# Reading the interface of a minibinder against PpaX

The target is the pyrophosphatase PpaX from Bacillus cereus, possibly a single domain of it. The site combines several helices with neighboring loops, presenting hydrophobic side chains, charged groups and exposed backbone.

Target sequence: MKINTVLFDLDGTLINTNELIISSFLHTLHTYYPNQYKREDVLPFIGPSLHDTFSKIDESKVEELITSYRQFNHDHHDELVEEYETVYETVQELKKQGYKVGIVTTKARQTVEMGLKLSKLDEFFDVVVTIDDVEHVKPHPEPLQKALQLLDAKPEEALMVGDNHHDIVGGQNAGTKTAAVSWTLKGRAYLEAYKPDFMLDKMSDLLPILSDMNRS

Starting binder, 64 residues: MPFTEEEIEELIRRLEGLAPARAIRLRGFYNLGFSDSMDALARAYDAGDEAEKRRYERQWLESP

This is the structural model for those sequences.
Amino acid sequence: MKINTVLFDLDGTLINTNELIISSFLHTLHTYYPNQYKREDVLPFIGPSLHDTFSKIDESKVEELITSYRQFNHDHHDELVEEYETVYETVQELKKQGYKVGIVTTKARQTVEMGLKLSKLDEFFDVVVTIDDVEHVKPHPEPLQKALQLLDAKPEEALMVGDNHHDIVGGQNAGTKTAAVSWTLKGRAYLEAYKPDFMLDKMSDLLPILSDMNRS
Amino acid sequence: MPFTEEEIEELIRRLEGLAPARAIRLRGFYNLGFSDSMDALARAYDAGDEAEKRRYERQWLESP
């Protein structure tokens, strides 16, 4: 097969953690700064590190703010994580067709395992590369290179799927094909600017794309 | 080997005097039951490995 391996980001690609993240920020900020922050105020905080974000808000309370965020995020994980349509069926079908599948994420392993178990995706992935497994995170190619090594796969035979520029640039730096997802909170045009090889409107769009690429 | 509860508590107490922010972070992993992250960070602190410290602190500080 010309493409035999698919790598995925987790958050915003396979599982919808957007409301969990937004609620974790709002809970924390409403606790410490009542009536000062609305939903639209926290949308820019998705992406930057928690430490940088909270330091700019109140350097003297950074550790308290991160701890509050983490506690809420953990306690409400299963309540607020949502599914994306067609994701489960698509990953199941990729495995049935003999594709190697892996996850490349900046999320910590324990939290990754929570999300995969909740979504019932945990049975499909032979390789999961987390922030724990690498020295450098996406868009550095190391996490993708590690996933490919563990899958015994070549980058030119792989497709990286994600919802953030780190995924597209990381795939390009590693030498994979790239697919961006249109359901990104950052918007379709933002991802198109990074020139992914494909744009998906639903995860199941992967199946005809892969079939076409693998046609002899 | 994973750190025992007693070993983690002693490391946290030592860190409270030397690096309070690091004590908070390690305590945070402990309180949330993130045993693998807790053990990895504790090993990094015990070994004095600055690269490993930064690597596992990133989970707490950066991961959504």

All structures and binding effects here are computed predictions, not measurements.

Initially, the binder's helix 2 lies against target E63, R70, Q71 and H74. Its helix 4 and tail reach target S49 to H51, R70 and the stretch from I131 to E135. Each variant is built on the running best and compared with it.

## 1. I to E at position 24

In the prediction, I to E at position 24 probably behaves as a compromised binder, so the starting design stays. Binder I24 rests against target E63. The glutamate keeps that contact and hydrogen bonds to target T67, but puts two negative charges together, while binder L61 loses its backbone bond to target L50. These costs may outweigh the new bond.

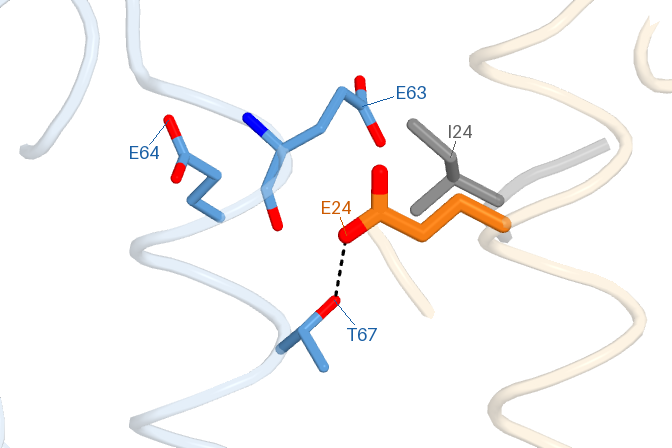
I to E at position 24, with the old side chain gray, the new one orange, and target E63, E64 and T67 blue. Only one of the repeated predictions is pictured each time, with dashes for its possible hydrogen bonds; some don't hold up in repeat predictions, and the text doesn't count them.

## 2. S to G at position 63

Introduced into the binder, S to G at position 63 gives a far lower predicted affinity and is dropped. Binder S63 hydrogen bonds through its backbone to target R70, whereas the variant cannot be placed reliably. Glycine retains those backbone groups, so extra tail flexibility is a plausible cause.

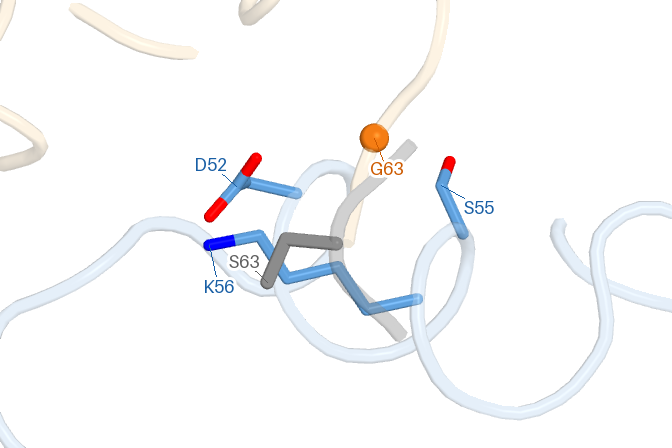
S to G at position 63, with the old binder overlaid on the new pose near target D52, S55 and K56.

## 3. F to W at position 34

With F to W at position 34, predicted affinity rises, and this variant becomes the running best. In its binder loop, F34 touches target H74 and Q110; tryptophan instead covers A108, Q110 and T111. Binder S63 also gains a hydrogen bond to target R70 and contact with A108. The larger ring may fill this patch better and help seat the tail.

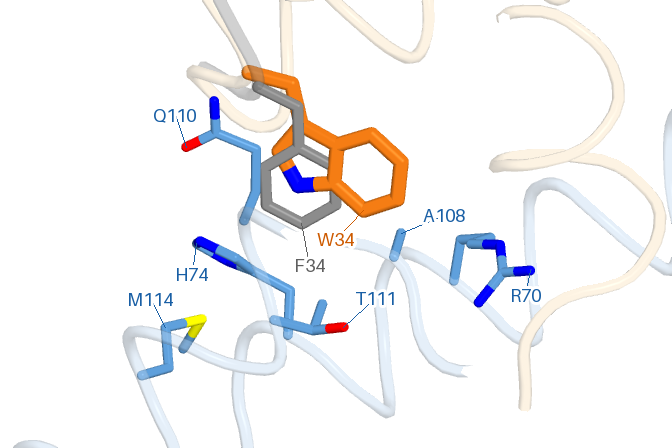
F to W at position 34 among target H74, A108, Q110 and T111.

## 4. A to E at position 51

The variant with A to E at position 51 is predicted to bind about as well and is not kept. Binder A51, in helix 4, has no consistent target contact, and glutamate brings a like charge near target E135. Hydrogen bonds elsewhere rearrange, apparently with little net effect.

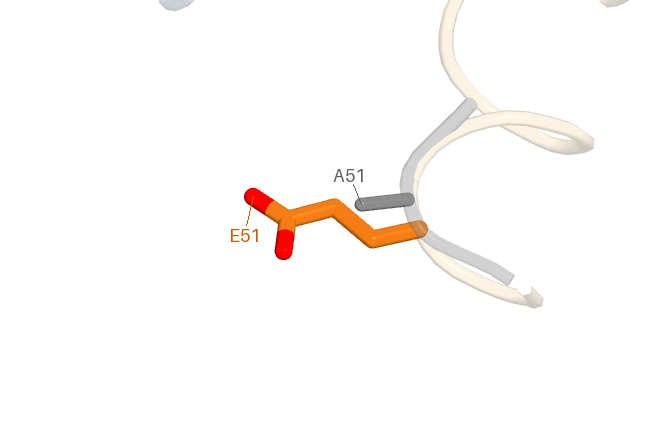
A to E at position 51, with no target residue close enough to draw.

## 5. E to F at position 62

E to F at position 62 behaves as an improved binder in the prediction and is carried forward. Binder E62, at the end of helix 4, touches only target S49. Phenylalanine also reaches T106, I131 and V137, and makes a backbone hydrogen bond with target L50. Binder S63 trades its side-chain bond to target R70 for bonds to T106. A ring likely suits this partly hydrophobic pocket better than a carboxylate, which is costly to pull out of water.

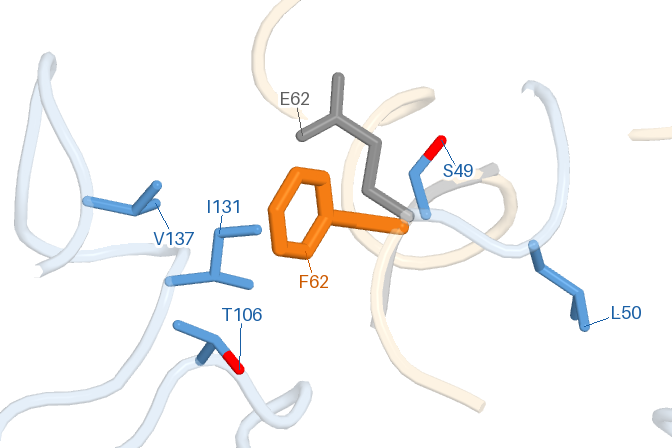
E to F at position 62 among target S49, L50, T106, I131 and V137.

## 6. L to H at position 61

Introducing L to H at position 61 severely compromises computed affinity, so leucine stays. Binder L61 lies against target H51 and pairs its backbone with L50 and H51. No dependable pose emerges with histidine, whose polar ring may disturb the packing that aligns this backbone.

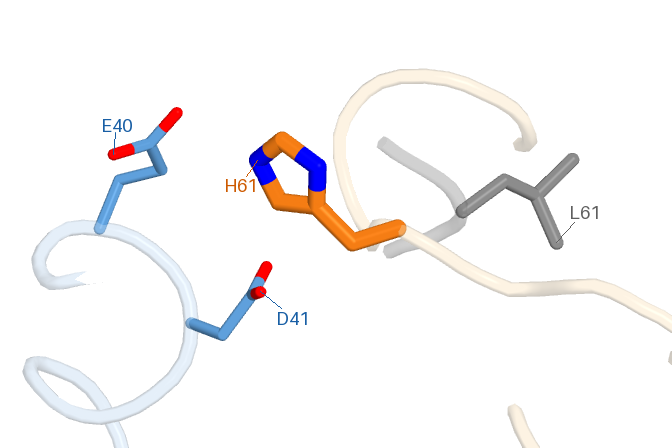
L to H at position 61, with the old binder overlaid on the new pose near target E40 and D41.

## 7. W to Q at position 60, P to Y at position 64

With W to Q at position 60 and P to Y at position 64, predicted affinity sinks far below the running best, and neither is kept. Binder W60 covers target I66, T67 and R70, while P64 touches target F25. The variant's placement is uncertain. Losing the broad indole surface could matter, but this pair alone cannot separate the mutations.

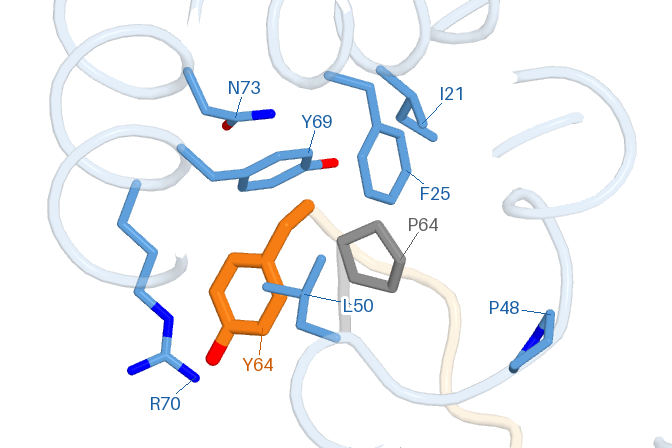
P to Y at position 64 near target I21, F25, L50 and Y69.

## 8. R to Y at position 25, S to V at position 37

The variant with R to Y at position 25 and S to V at position 37 is expected to bind far worse and is discarded. Tyrosine replaces a salt bridge to target E63 with a hydrogen bond and packing. Valine, in helix 3, cannot make serine's hydrogen bond to target Q110 and only grazes it. Either polar loss could contribute.

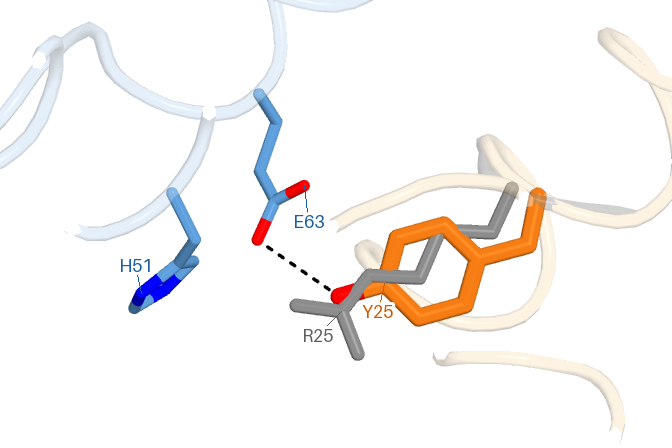
R to Y at position 25 beside target H51 and E63.

## 9. W to F at position 34, P to I at position 64

Combining W to F at position 34 with P to I at position 64 yields a much weaker binder in the prediction, so both are dropped. Binder F34 gives up target A108 and returns to H74. Binder I64 leaves target F25 for I21 and L50, with a backbone bond to Y69. Undoing the mutation from variant 3 probably costs something, though isoleucine's share is unresolved.

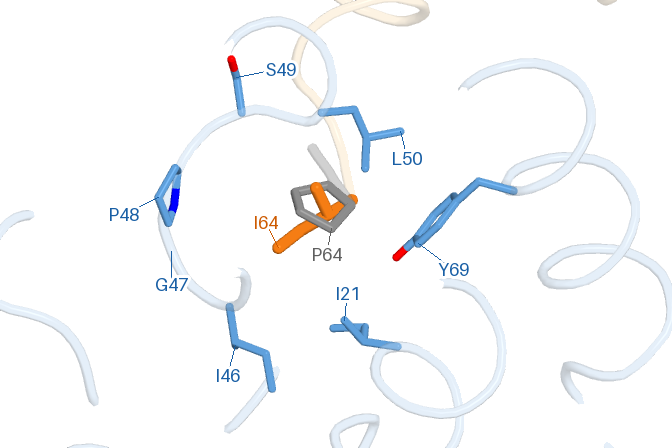
P to I at position 64 near target I21, L50 and Y69.

## 10. P to Y at position 64

Introduced alone, P to Y at position 64 roughly conserves predicted affinity, and proline stays. Tyrosine extends beyond target F25 to I21, I46, L50 and Y69, and hydrogen bonds to the backbone of F45, G47 and P48. However, binder S63 loses its bonds to target T106, and binder S37 its bond to Q110, possibly cancelling the gain. Since tyrosine is tolerated, losing W60 becomes the likelier problem in variant 7.

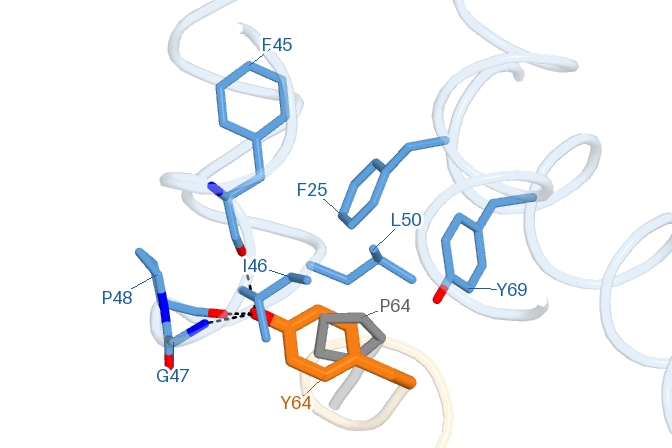
P to Y at position 64 among target F25, F45, I46, G47, P48, L50 and Y69.

## 11. L to E at position 18, A to D at position 21

With L to E at position 18 and A to D at position 21, computed affinity edges slightly above the running best, and both are carried forward. Position 18 has no persistent target contact before or after. Binder D21 touches target E63, as alanine does, despite the like charge. Binder R25 gains packing against E63, and W60 a hydrogen bond to it. The benefit may be indirect, and neither mutation can be credited alone.

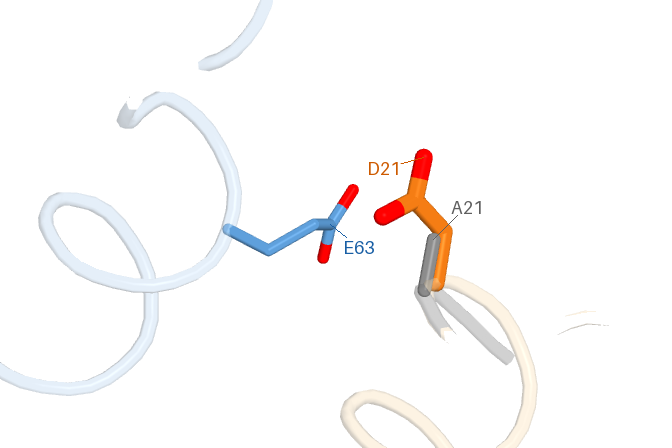
A to D at position 21 beside target E63.

## 12. F to L at position 62, P to I at position 64

The variant with F to L at position 62 and P to I at position 64 is predicted to bind far worse and is set aside. Leucine keeps target S49 and I131 but loses T106, V137 and the backbone bond to L50. Isoleucine keeps target I21 and F25 but loses proline's current contact with L50. An underfilled pocket is plausible, although both variants containing I64 fare badly.

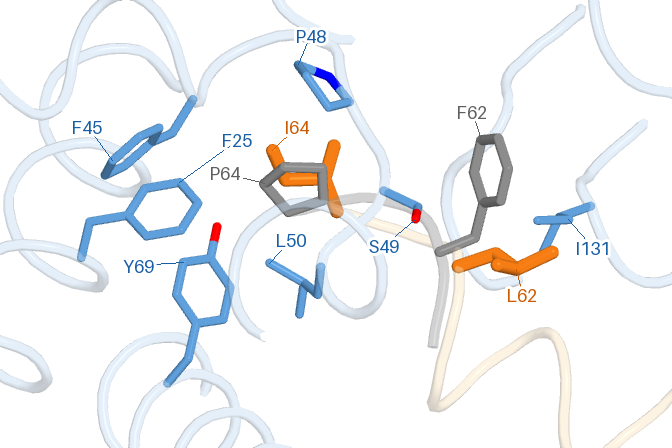
F to L at position 62 and P to I at position 64 near target F25, S49, L50 and I131.

## 13. S to L at position 37

S to L at position 37 behaves as a compromised binder in the prediction, so serine stays. Binder S37 now only brushes target Q110, and leucine makes glancing contacts with A108, Q110 and D132. Binder W34 shifts off Q110, and R58 loses its bond to the target I131 backbone. The extra bulk seems to displace neighbors without packing well itself.

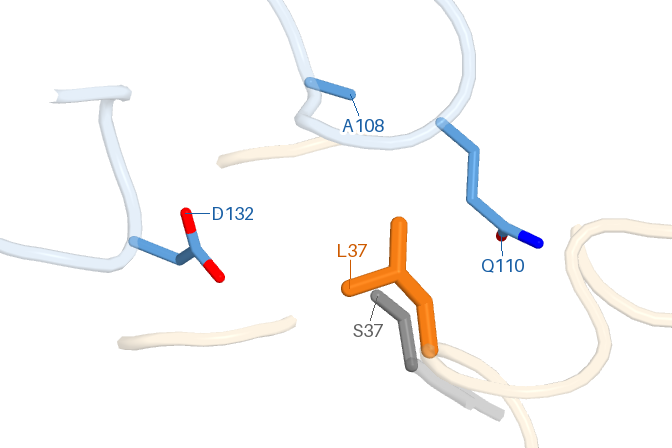
S to L at position 37 near target A108, Q110 and D132.

## 14. Q to R at position 59

Introducing Q to R at position 59 lowers modelled affinity, and glutamine is retained. Binder Q59 sits against target A108 and D132, with a backbone bond to R70. Arginine forms a salt bridge with D132 but gives up the other contacts, and binder R55 loses its bond to the D132 backbone. The charge pair apparently does not repay the disruption.

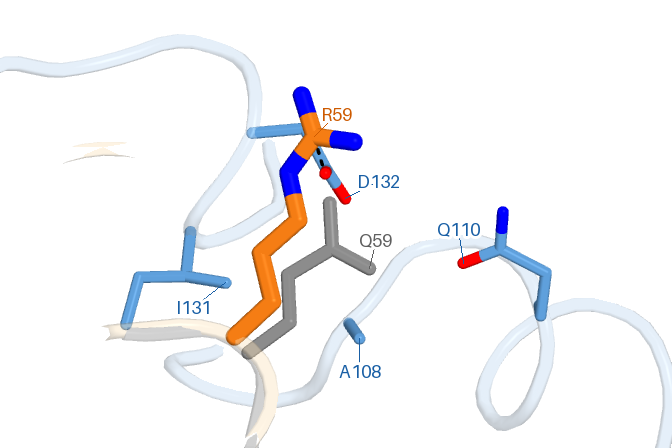
Q to R at position 59 among target A108, Q110, I131 and D132.

## 15. F to W at position 62

With F to W at position 62, predicted affinity stays about level with the running best, which keeps phenylalanine. Tryptophan touches the same target residues, S49, T106, I131 and V137, and preserves the backbone bond with L50. The pocket appears to accept either ring.

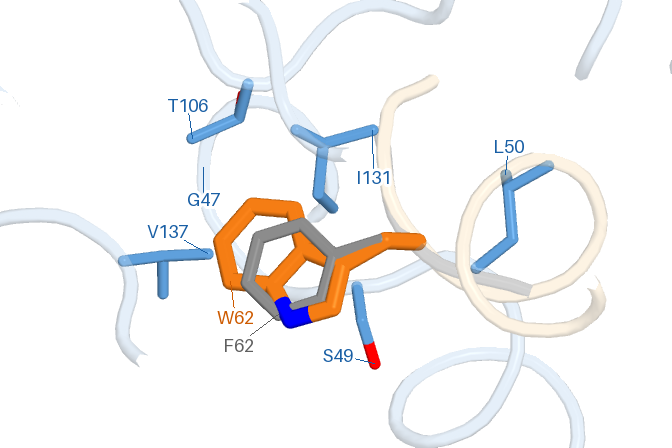
F to W at position 62 among target S49, L50, T106, I131 and V137.

## 16. Y to N at position 56, L to N at position 61

The variant with Y to N at position 56 and L to N at position 61 is expected to bind far worse and is not kept. Binder Y56 only skims target D132, whereas L61 holds the backbone pairing with L50 and H51. The variant has no trustworthy pose. This echoes variant 6, though position 56 may also contribute.

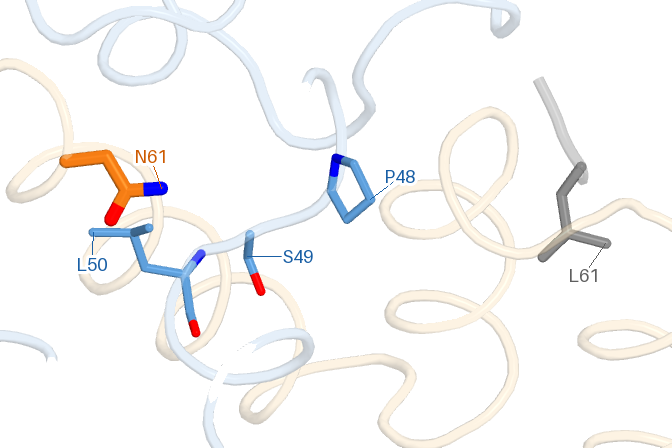
L to N at position 61, with the old binder overlaid on the new pose near target P48, S49 and L50.

## 17. N to I at position 31, R to I at position 58

Pairing N to I at position 31 with R to I at position 58 gives a severely compromised binder in the prediction, and both are dropped. Binder N31 hardly reaches target Q71, but R58 hydrogen bonds to the backbone of target I131, V134 and E135. An isoleucine side chain cannot do that, which suggests a cause, although the mutations are not separated and the new pose is unreliable.

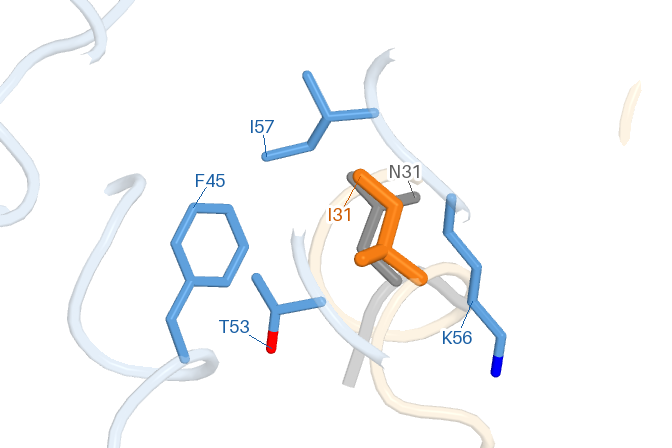
N to I at position 31, with the old binder overlaid on the new pose near target F45, T53, K56 and I57.

## What this target wants from a binder

The overall best is variant 11, carrying E18, D21, W34 and F62. It is predicted to bind far better than the start, with a confidently modelled interface.

Final sequence: MPFTEEEIEELIRRLEGEAPDRAIRLRGFYNLGWSDSMDALARAYDAGDEAEKRRYERQWLFSP

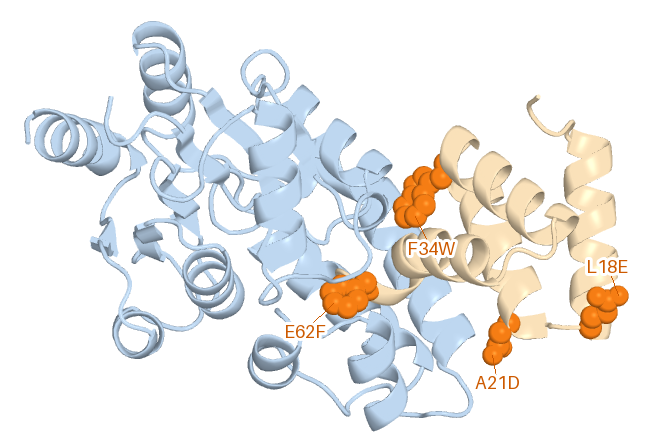
The final complex, with the target pale blue, the binder pale orange, and side chains that differ from the start as orange spheres.

The predictions favor an interface carried by helix 4 and the tail. Binder position 62 suits an aromatic, F or W, against target T106, I131 and V137. Beside it, L61 pairs with the target L50 and H51 backbone, W60 covers I66 and R70, and S63 bonds to T106. Binder Q59 is preferred over arginine, and R58 appears useful as a donor to target backbone, though that evidence comes from a double mutation. Position 64 accepts proline or tyrosine.

Elsewhere, the predictions favor tryptophan at binder position 34, a small polar residue at 37 and, less certainly, R25 opposite target E63. Acid near E63 is tolerated at binder position 21, alongside E18, but probably not at 24. They disfavor glycine at 63, polar replacements for L61, bulk at 37, and new contacts bought at the expense of existing backbone hydrogen bonds.